Shaping a helical minibinder against a bacterial dihydrofolate reductase

The target, dihydrofolate reductase from an unclassified Parcubacteria group bacterium: MKLIIIAAASDNNVIGKQGTIPWHIPGDMKRLREMTMGSPIIMGRITFESILKAVGGPLSGRRNIVVTRDKTFRYEGKSTIGSSETDVVVVYSLDEAIVACDNAAKAFIFGGGDIYRQSMDRADMIELTRVHQTIEGGDAFFPEIKSEQWKEVHNEPHDGYTYLTYERCK

The starting binder, a helical protein of 77 residues: MTKKEKEKLLQEKQDEFIEYLGEYKMEAKQHGKLPKDSIETLTEVYKEIKEVEKEGNLSMSPAMKKALRIFKRLLKQ

Backbone model:
Amino acid sequence: MKLIIIAAASDNNVIGKQGTIPWHIPGDMKRLREMTMGSPIIMGRITFESILKAVGGPLSGRRNIVVTRDKTFRYEGKSTIGSSETDVVVVYSLDEAIVACDNAAKAFIFGGGDIYRQSMDRADMIELTRVHQTIEGGDAFFPEIKSEQWKEVHNEPHDGYTYLTYERCK
Amino acid sequence: MTKKEKEKLLQEKQDEFIEYLGEYKMEAKQHGKLPKDSIETLTEVYKEIKEVEKEGNLSMSPAMKKALRIFKRLLKQ
Repeated sequence: MKLIIIAAASDNNVIGKQGTIPWHIPGDMKRLREMTMGSPIIMGRITFESILKAVGGPLSGRRNIVVTRDKTFRYEGKSTIGSSETDVVVVYSLDEAIVACDNAAKAFIFGGGDIYRQSMDRADMIELTRVHQTIEGGDAFFPEIKSEQWKEVHNEPHDGYTYLTYERCK
Repeated sequence: MTKKEKEKLLQEKQDEFIEYLGEYKMEAKQHGKLPKDSIETLTEVYKEIKEVEKEGNLSMSPAMKKALRIFKRLLKQ
């Protein structure tokens, strides 16, 4: 199974500032959906709750794997969007999240920052949108991508951002 | 396509619209309005939904109708 981190980060690695994203990336939601459809998605509880608030349910067509340390957390809701098959699995570690991917060919890591940090030693690839801004006052960060561990294999520049793909060196 | 295949396609397109609108309405909250490219993306998916709805003699879901009301409201900003 190929484990893939997906993230957007500023030049100074900001992924969040006071619960907001200070940029706009054209076509990012379409690209994200097309890349991830049919694959498990792994996320922290805070990210999952943000999706519920925004969309009204789990992301359809993908197993939503929610990582939390809170063993009392339960998701018992149905999707409010009436989508075809959606499923939500609550797990208590990244190891359990990877097991919950079952026989998937690939799985995607949506963050947030704690899940990204834990995933850097486990992931095979990083799909990074580098946003060409320096953001002051960021409070959530993407981990450093060390060139000893990660090789850039694709670079697709756009106006104000670049899509970068990294593969693990070993 | 069978009617069942058209029903599945319609549901997938409605889910796509709702997913994009979920993120784009949060961006509109931060930036004051929907970006032009977000409007174009939502409009394209909406046109695809209408085509499948017409060809399959199908109806939009209550969730999709709610999403359309939100989209139309955001366009007036």

The site on the target includes a loop around H24, a helix bearing M29, K30 and R33, a second helix around A54, and loops near S60, R62 and S83. The binder lays its first helix across this surface, with further contacts from the following loop and the start of its second helix. All structures and binding effects described here, however plausible, are computed and have not been measured.

Each trial alters the reference, the best design so far, which is initially the starting binder. Changes always refer to the binder, and target residues are identified as such.

The first trial is E16V/E19L. E16 rests against target R33, while E19 forms salt bridges with target R33 and R62 and touches L59. At first pass, the pair seems to hurt predicted binding severely. No reliable bound arrangement emerges. Removing the carboxylate between the arginines is a likely cause, although the two changes cannot be separated.

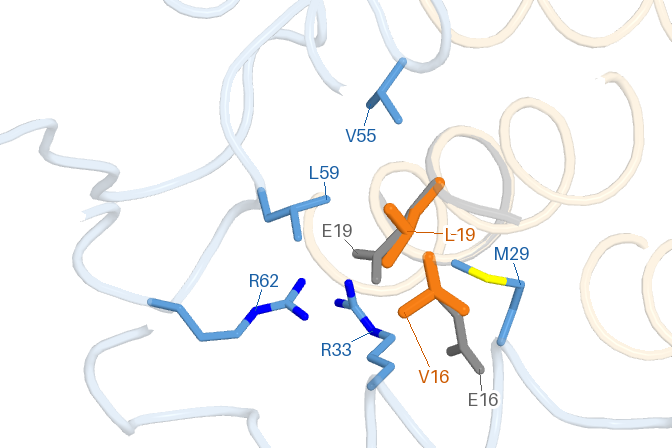
E16V/E19L overlaid on the starting pose near target R33, L59 and R62, with old side chains gray, new ones orange and target residues blue. Here and below, any dashes link polar atoms that lie close in one sampled model; only those that persist from model to model count as bonds in the text.

E16M alone alters the glutamate lying against target R33. The variant is predicted to be looser than the reference. Methionine still touches the arginine, but the backbone of binder E12 loses its hydrogen bond to it. An acidic neighbor may help hold R33 in position.

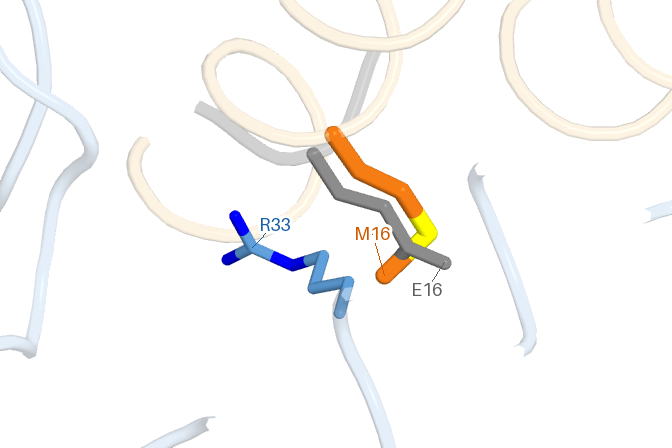
E16M beside target R33.

In D37E/E44N, the original D37 hydrogen-bonds to target H24 and lies against H24 and P26, whereas E44 has no lasting contact. With these changes, the modelled complex is much weaker. E37 retains only P26, and the hydrogen bonds of binder D15 and K25 also disappear. Glutamate may be too long to meet the histidine, though E44N could contribute.

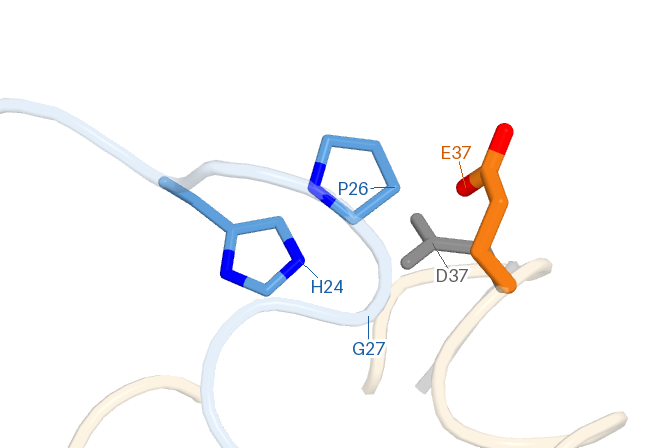
D37E near target H24, P26 and G27.

K25H replaces a lysine that touches target A54 and hydrogen-bonds to its backbone. The predicted outlook for binding is neutral, and the reference stands. Histidine makes no persistent contact, so the original bond appears to be worth little, as is common where water competes.

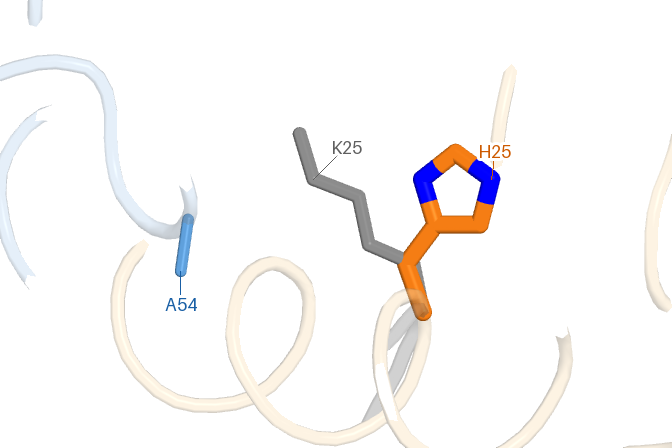
K25H beside target A54.

The next changes are Q11T/Q30I. Q11 hydrogen-bonds to the backbone of target I81 and G82 and touches G82 and S83, while Q30 meets target T20. The computed result is essentially no change in binding. T11 loses the hydrogen bonds, but both new residues preserve the surface contacts. These ends of the interface seem tolerant.

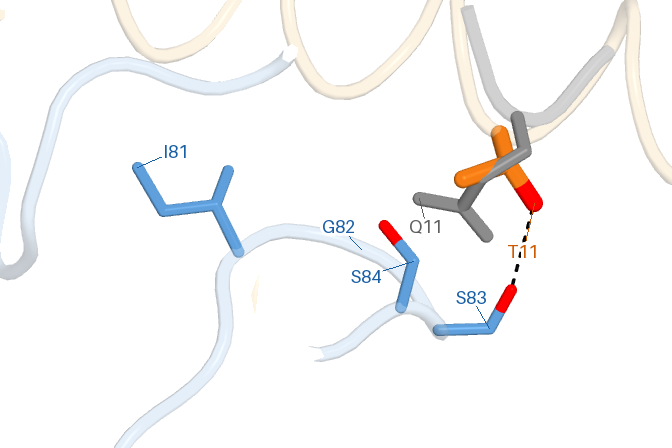
Q11T near target I81, G82, S83 and S84.

E44D shortens a second-helix side chain that has no stable partner on the target. For this binder, predicted association is on par with the reference. Aspartate also stays clear, and the accompanying loss of binder Q11's contact with target G82 carries no evident cost.

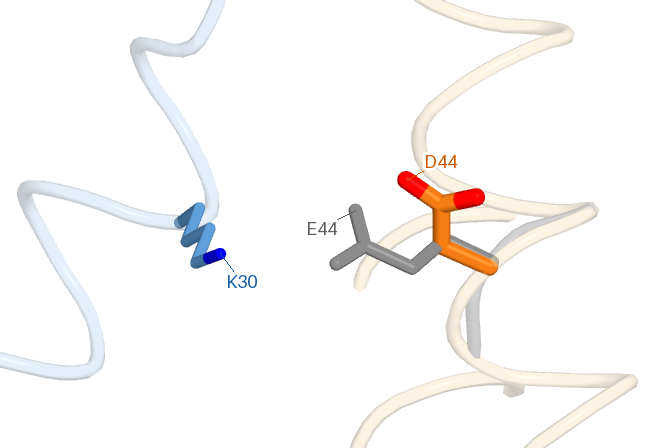
E44D with target K30.

Y20W/D37N alters both the tyrosine lying across target M29, K30 and R33 and the aspartate bonded to target H24. Predicted binding appears to suffer greatly. The model finds no dependable placement for the binder. Tryptophan may be too bulky, or the neutral amide a poorer partner for histidine; this trial cannot distinguish them.

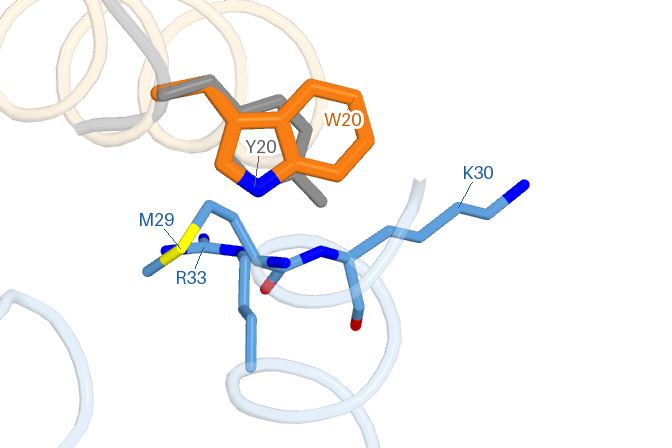
Y20W near target M29, K30 and R33.

I18Q/Y20F changes the isoleucine touching target I81 and the same tyrosine against target M29, K30 and R33. The modelled fit is probably looser than the reference. F20 keeps the tyrosine's partners and Q18 adds a hydrogen bond to the I81 backbone, although binder K25 loses its own to target A54. These contacts do not clearly explain the decline, and either change could be responsible.

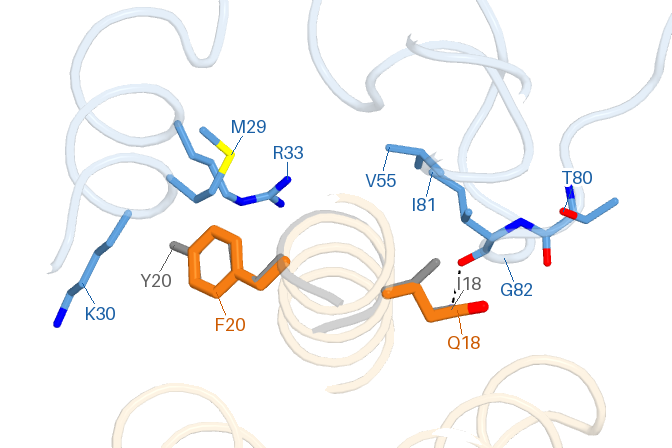
I18Q/Y20F near target M29, K30, R33 and I81.

I18M/M26I exchanges two hydrophobic residues, one against target I81 and the other grazing target A54. When they are swapped, the predicted complex is about as stable as before. Both contacts persist, while binder Q30 leaves target T20. Neither position seems to demand an exact shape.

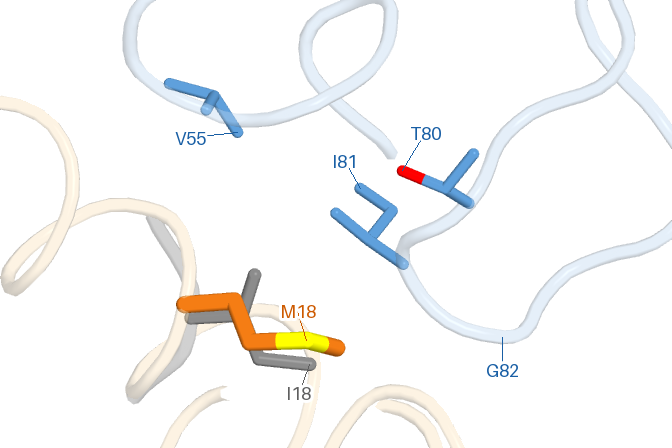
I18M near target V55, T80, I81 and G82.

Y20E puts an acid in place of the ring that spans target M29, K30 and R33. The computed outlook is strongly negative. E20 no longer reaches R33, and binder Y24 loses target M29. A new salt bridge from binder E16 to target K30 and hydrogen bonds from E19 to target S60 do not compensate. Despite the positive charges nearby, this spot apparently needs a broad surface to cover the methionine and the hydrocarbon stems of lysine and arginine.

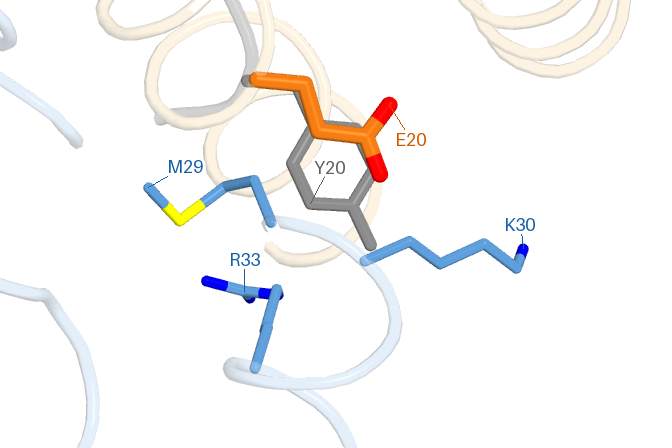
Y20E near target M29, K30 and R33.

D15I removes an aspartate that hydrogen-bonds to target S60 and contacts S60, I81 and S83. The outcome is a steep decline in predicted binding. Isoleucine keeps only S83, binder E19 takes up bonding to S60, and binder E12 and K25 lose their hydrogen bonds. A branched hydrocarbon cannot satisfy serine hydroxyls and probably shifts the helix.

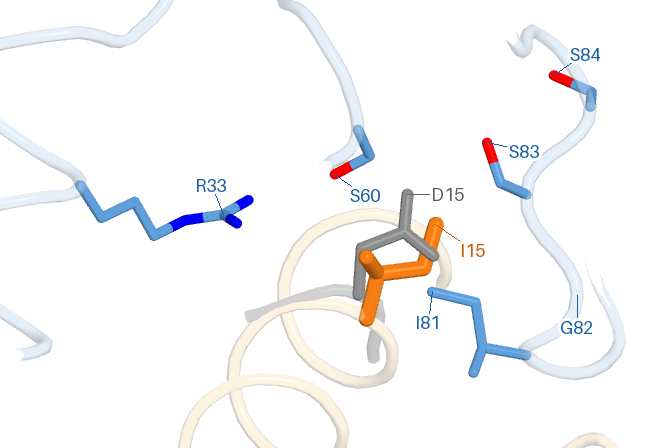
D15I near target S60, I81, S83 and S84.

E23D shortens a glutamate resting on target M29. For this variant, modelled association is disfavored relative to the reference. Aspartate still touches M29 but sits close to the like charge of target D28, and binder D15 loses its bond to target S60. Repulsion is a plausible explanation.

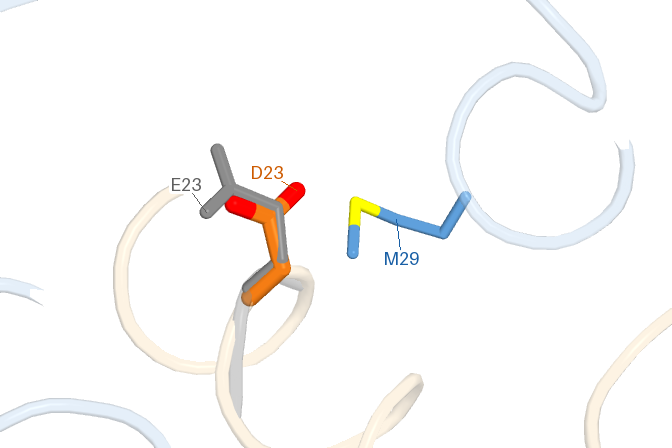
E23D beside target M29.

E16A/S38Q trims the glutamate against target R33 and lengthens a serine that only brushes target H24. The pair seems to hurt binding in the prediction. A16 still touches R33, and Q38 gains a hydrogen bond and closer contact with H24. As with E16M, losing the acid may be the cost, although S38Q is not tested alone.

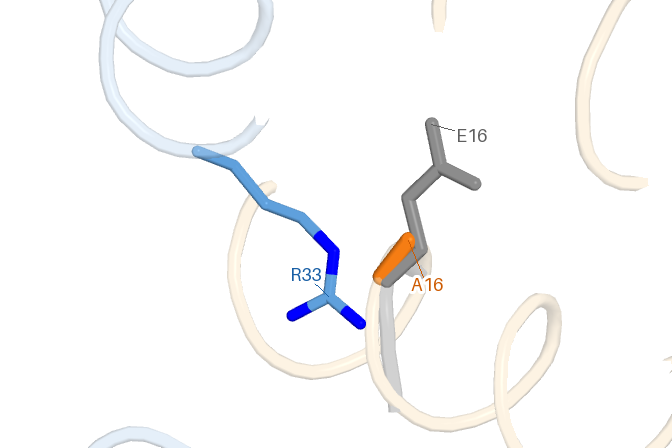
E16A beside target R33.

E19H/Y24F replaces the glutamate bridging target R33 and R62 and removes the hydroxyl from a tyrosine on target M29. The variant is expected to be far looser than the reference. No credible docked structure results. Y24F may play a part, but this and the first trial both point to the need for negative charge at position 19.

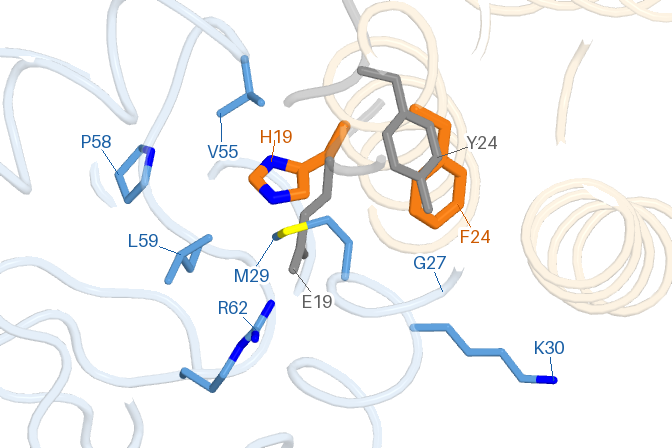
E19H/Y24F near target M29, L59 and R62.

P35S changes the loop proline that lies against target H24. With serine introduced, the computed complex is much weaker. S35 makes no sustained contact, and binder D37 loses its hold on H24 too. A small polar side chain probably leaves the histidine without a supporting surface.

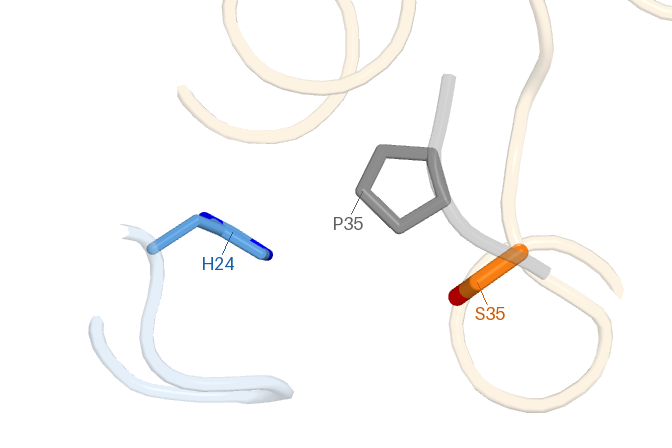
P35S beside target H24.

P35Y replaces the same proline against target H24. The predicted outlook is positive, and this variant becomes the reference. Tyrosine preserves the histidine contact, while binder I18 parts from target I81. An aromatic ring may offer a broader face than proline, which suggests that serine lacked surface more than it lacked proline's rigidity.

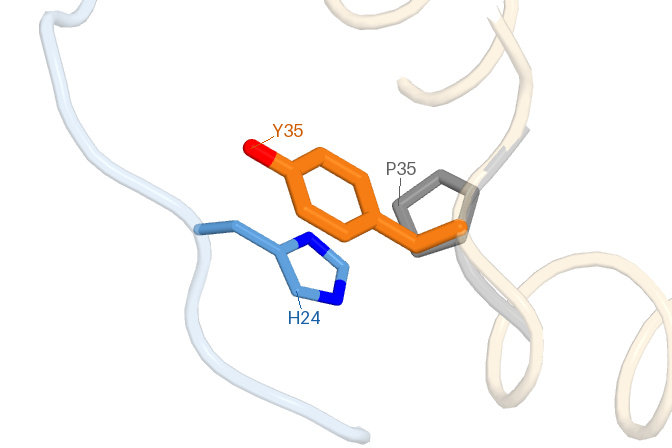
P35Y beside target H24.

E23F/K25R is made with Y35 in place. E23 touches target M29, and K25 hydrogen-bonds to the backbone of target A54. The outcome is an improvement in predicted binding, and both changes are carried forward. F23 reaches target M29, I51, A54, V55 and L59, whereas R25 has no consistent partner. Binder M26 now meets target K53, and binder H31 touches target W23 and hydrogen-bonds to the I21 backbone. Filling a hydrophobic pocket while removing an acid near target D28 is the likeliest reason, though neither change is isolated.

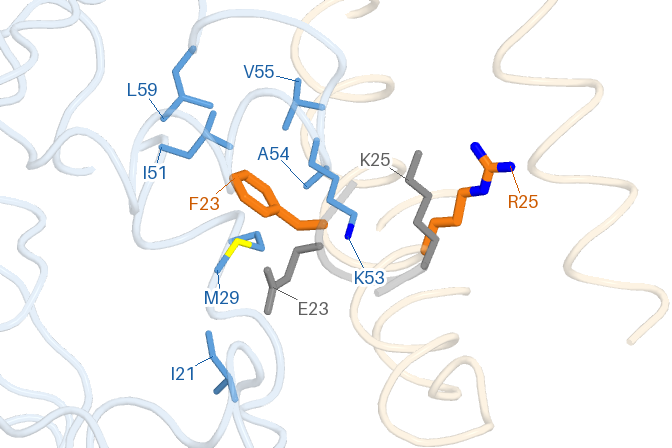
E23F/K25R near target M29, I51, A54, V55 and L59.

K8R changes a lysine that only skims target S83. Its modelled association is on par with the reference, so the change is not kept. Arginine finds no lasting contact, consistent with a position outside the working interface.

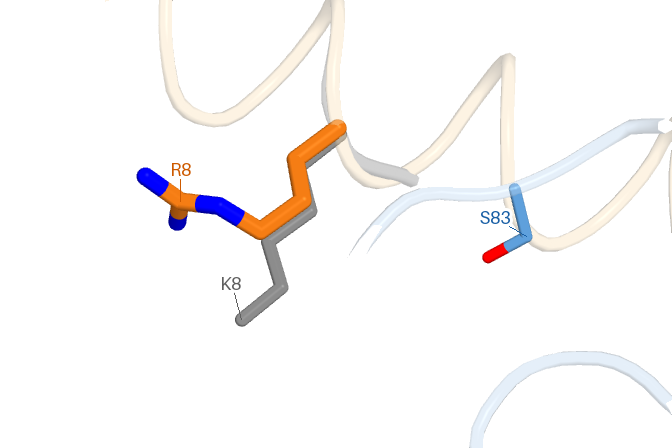
K8R beside target S83.

The best design overall carries E23F/K25R/P35Y and is predicted to bind far better than the starting binder, with a confidently modelled interface.

Its sequence: MTKKEKEKLLQEKQDEFIEYLGFYRMEAKQHGKLYKDSIETLTEVYKEIKEVEKEGNLSMSPAMKKALRIFKRLLKQ

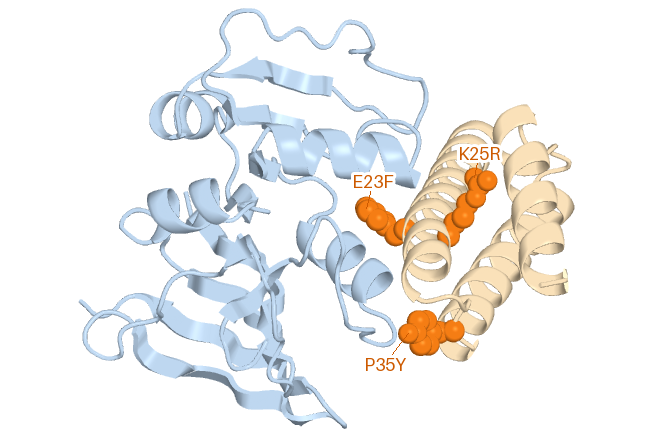
The final complex, with the target pale blue, the binder pale orange and side chains differing from the start as orange spheres.

Against this target, the predictions favor aromatic packing flanked by well-placed acids. Binder position 20 suits tyrosine, covering target M29, K30 and R33. Position 23 suits phenylalanine, reaching the hydrophobic pocket around target I51, V55 and L59. Position 35 needs a ring against target H24, with tyrosine preferred to proline.

The favored acids are E19 between target R33 and R62, E16 beside R33, and D15 among the target's serines, where it finally touches S60 and hydrogen-bonds to S84. D37 is best kept as a partner for target H24, although the evidence for it, as for E19, comes only from paired changes. Binder positions 8, 11, 25, 30 and 44 tolerate the replacements tried, and 18 and 26 accept a hydrophobic exchange.

The predictions argue against replacing those acids with neutral residues, putting an acid at 20, bringing one close to target D28, or placing a small polar residue at 35. Extra hydrogen bonds do not make up for losses at these central positions.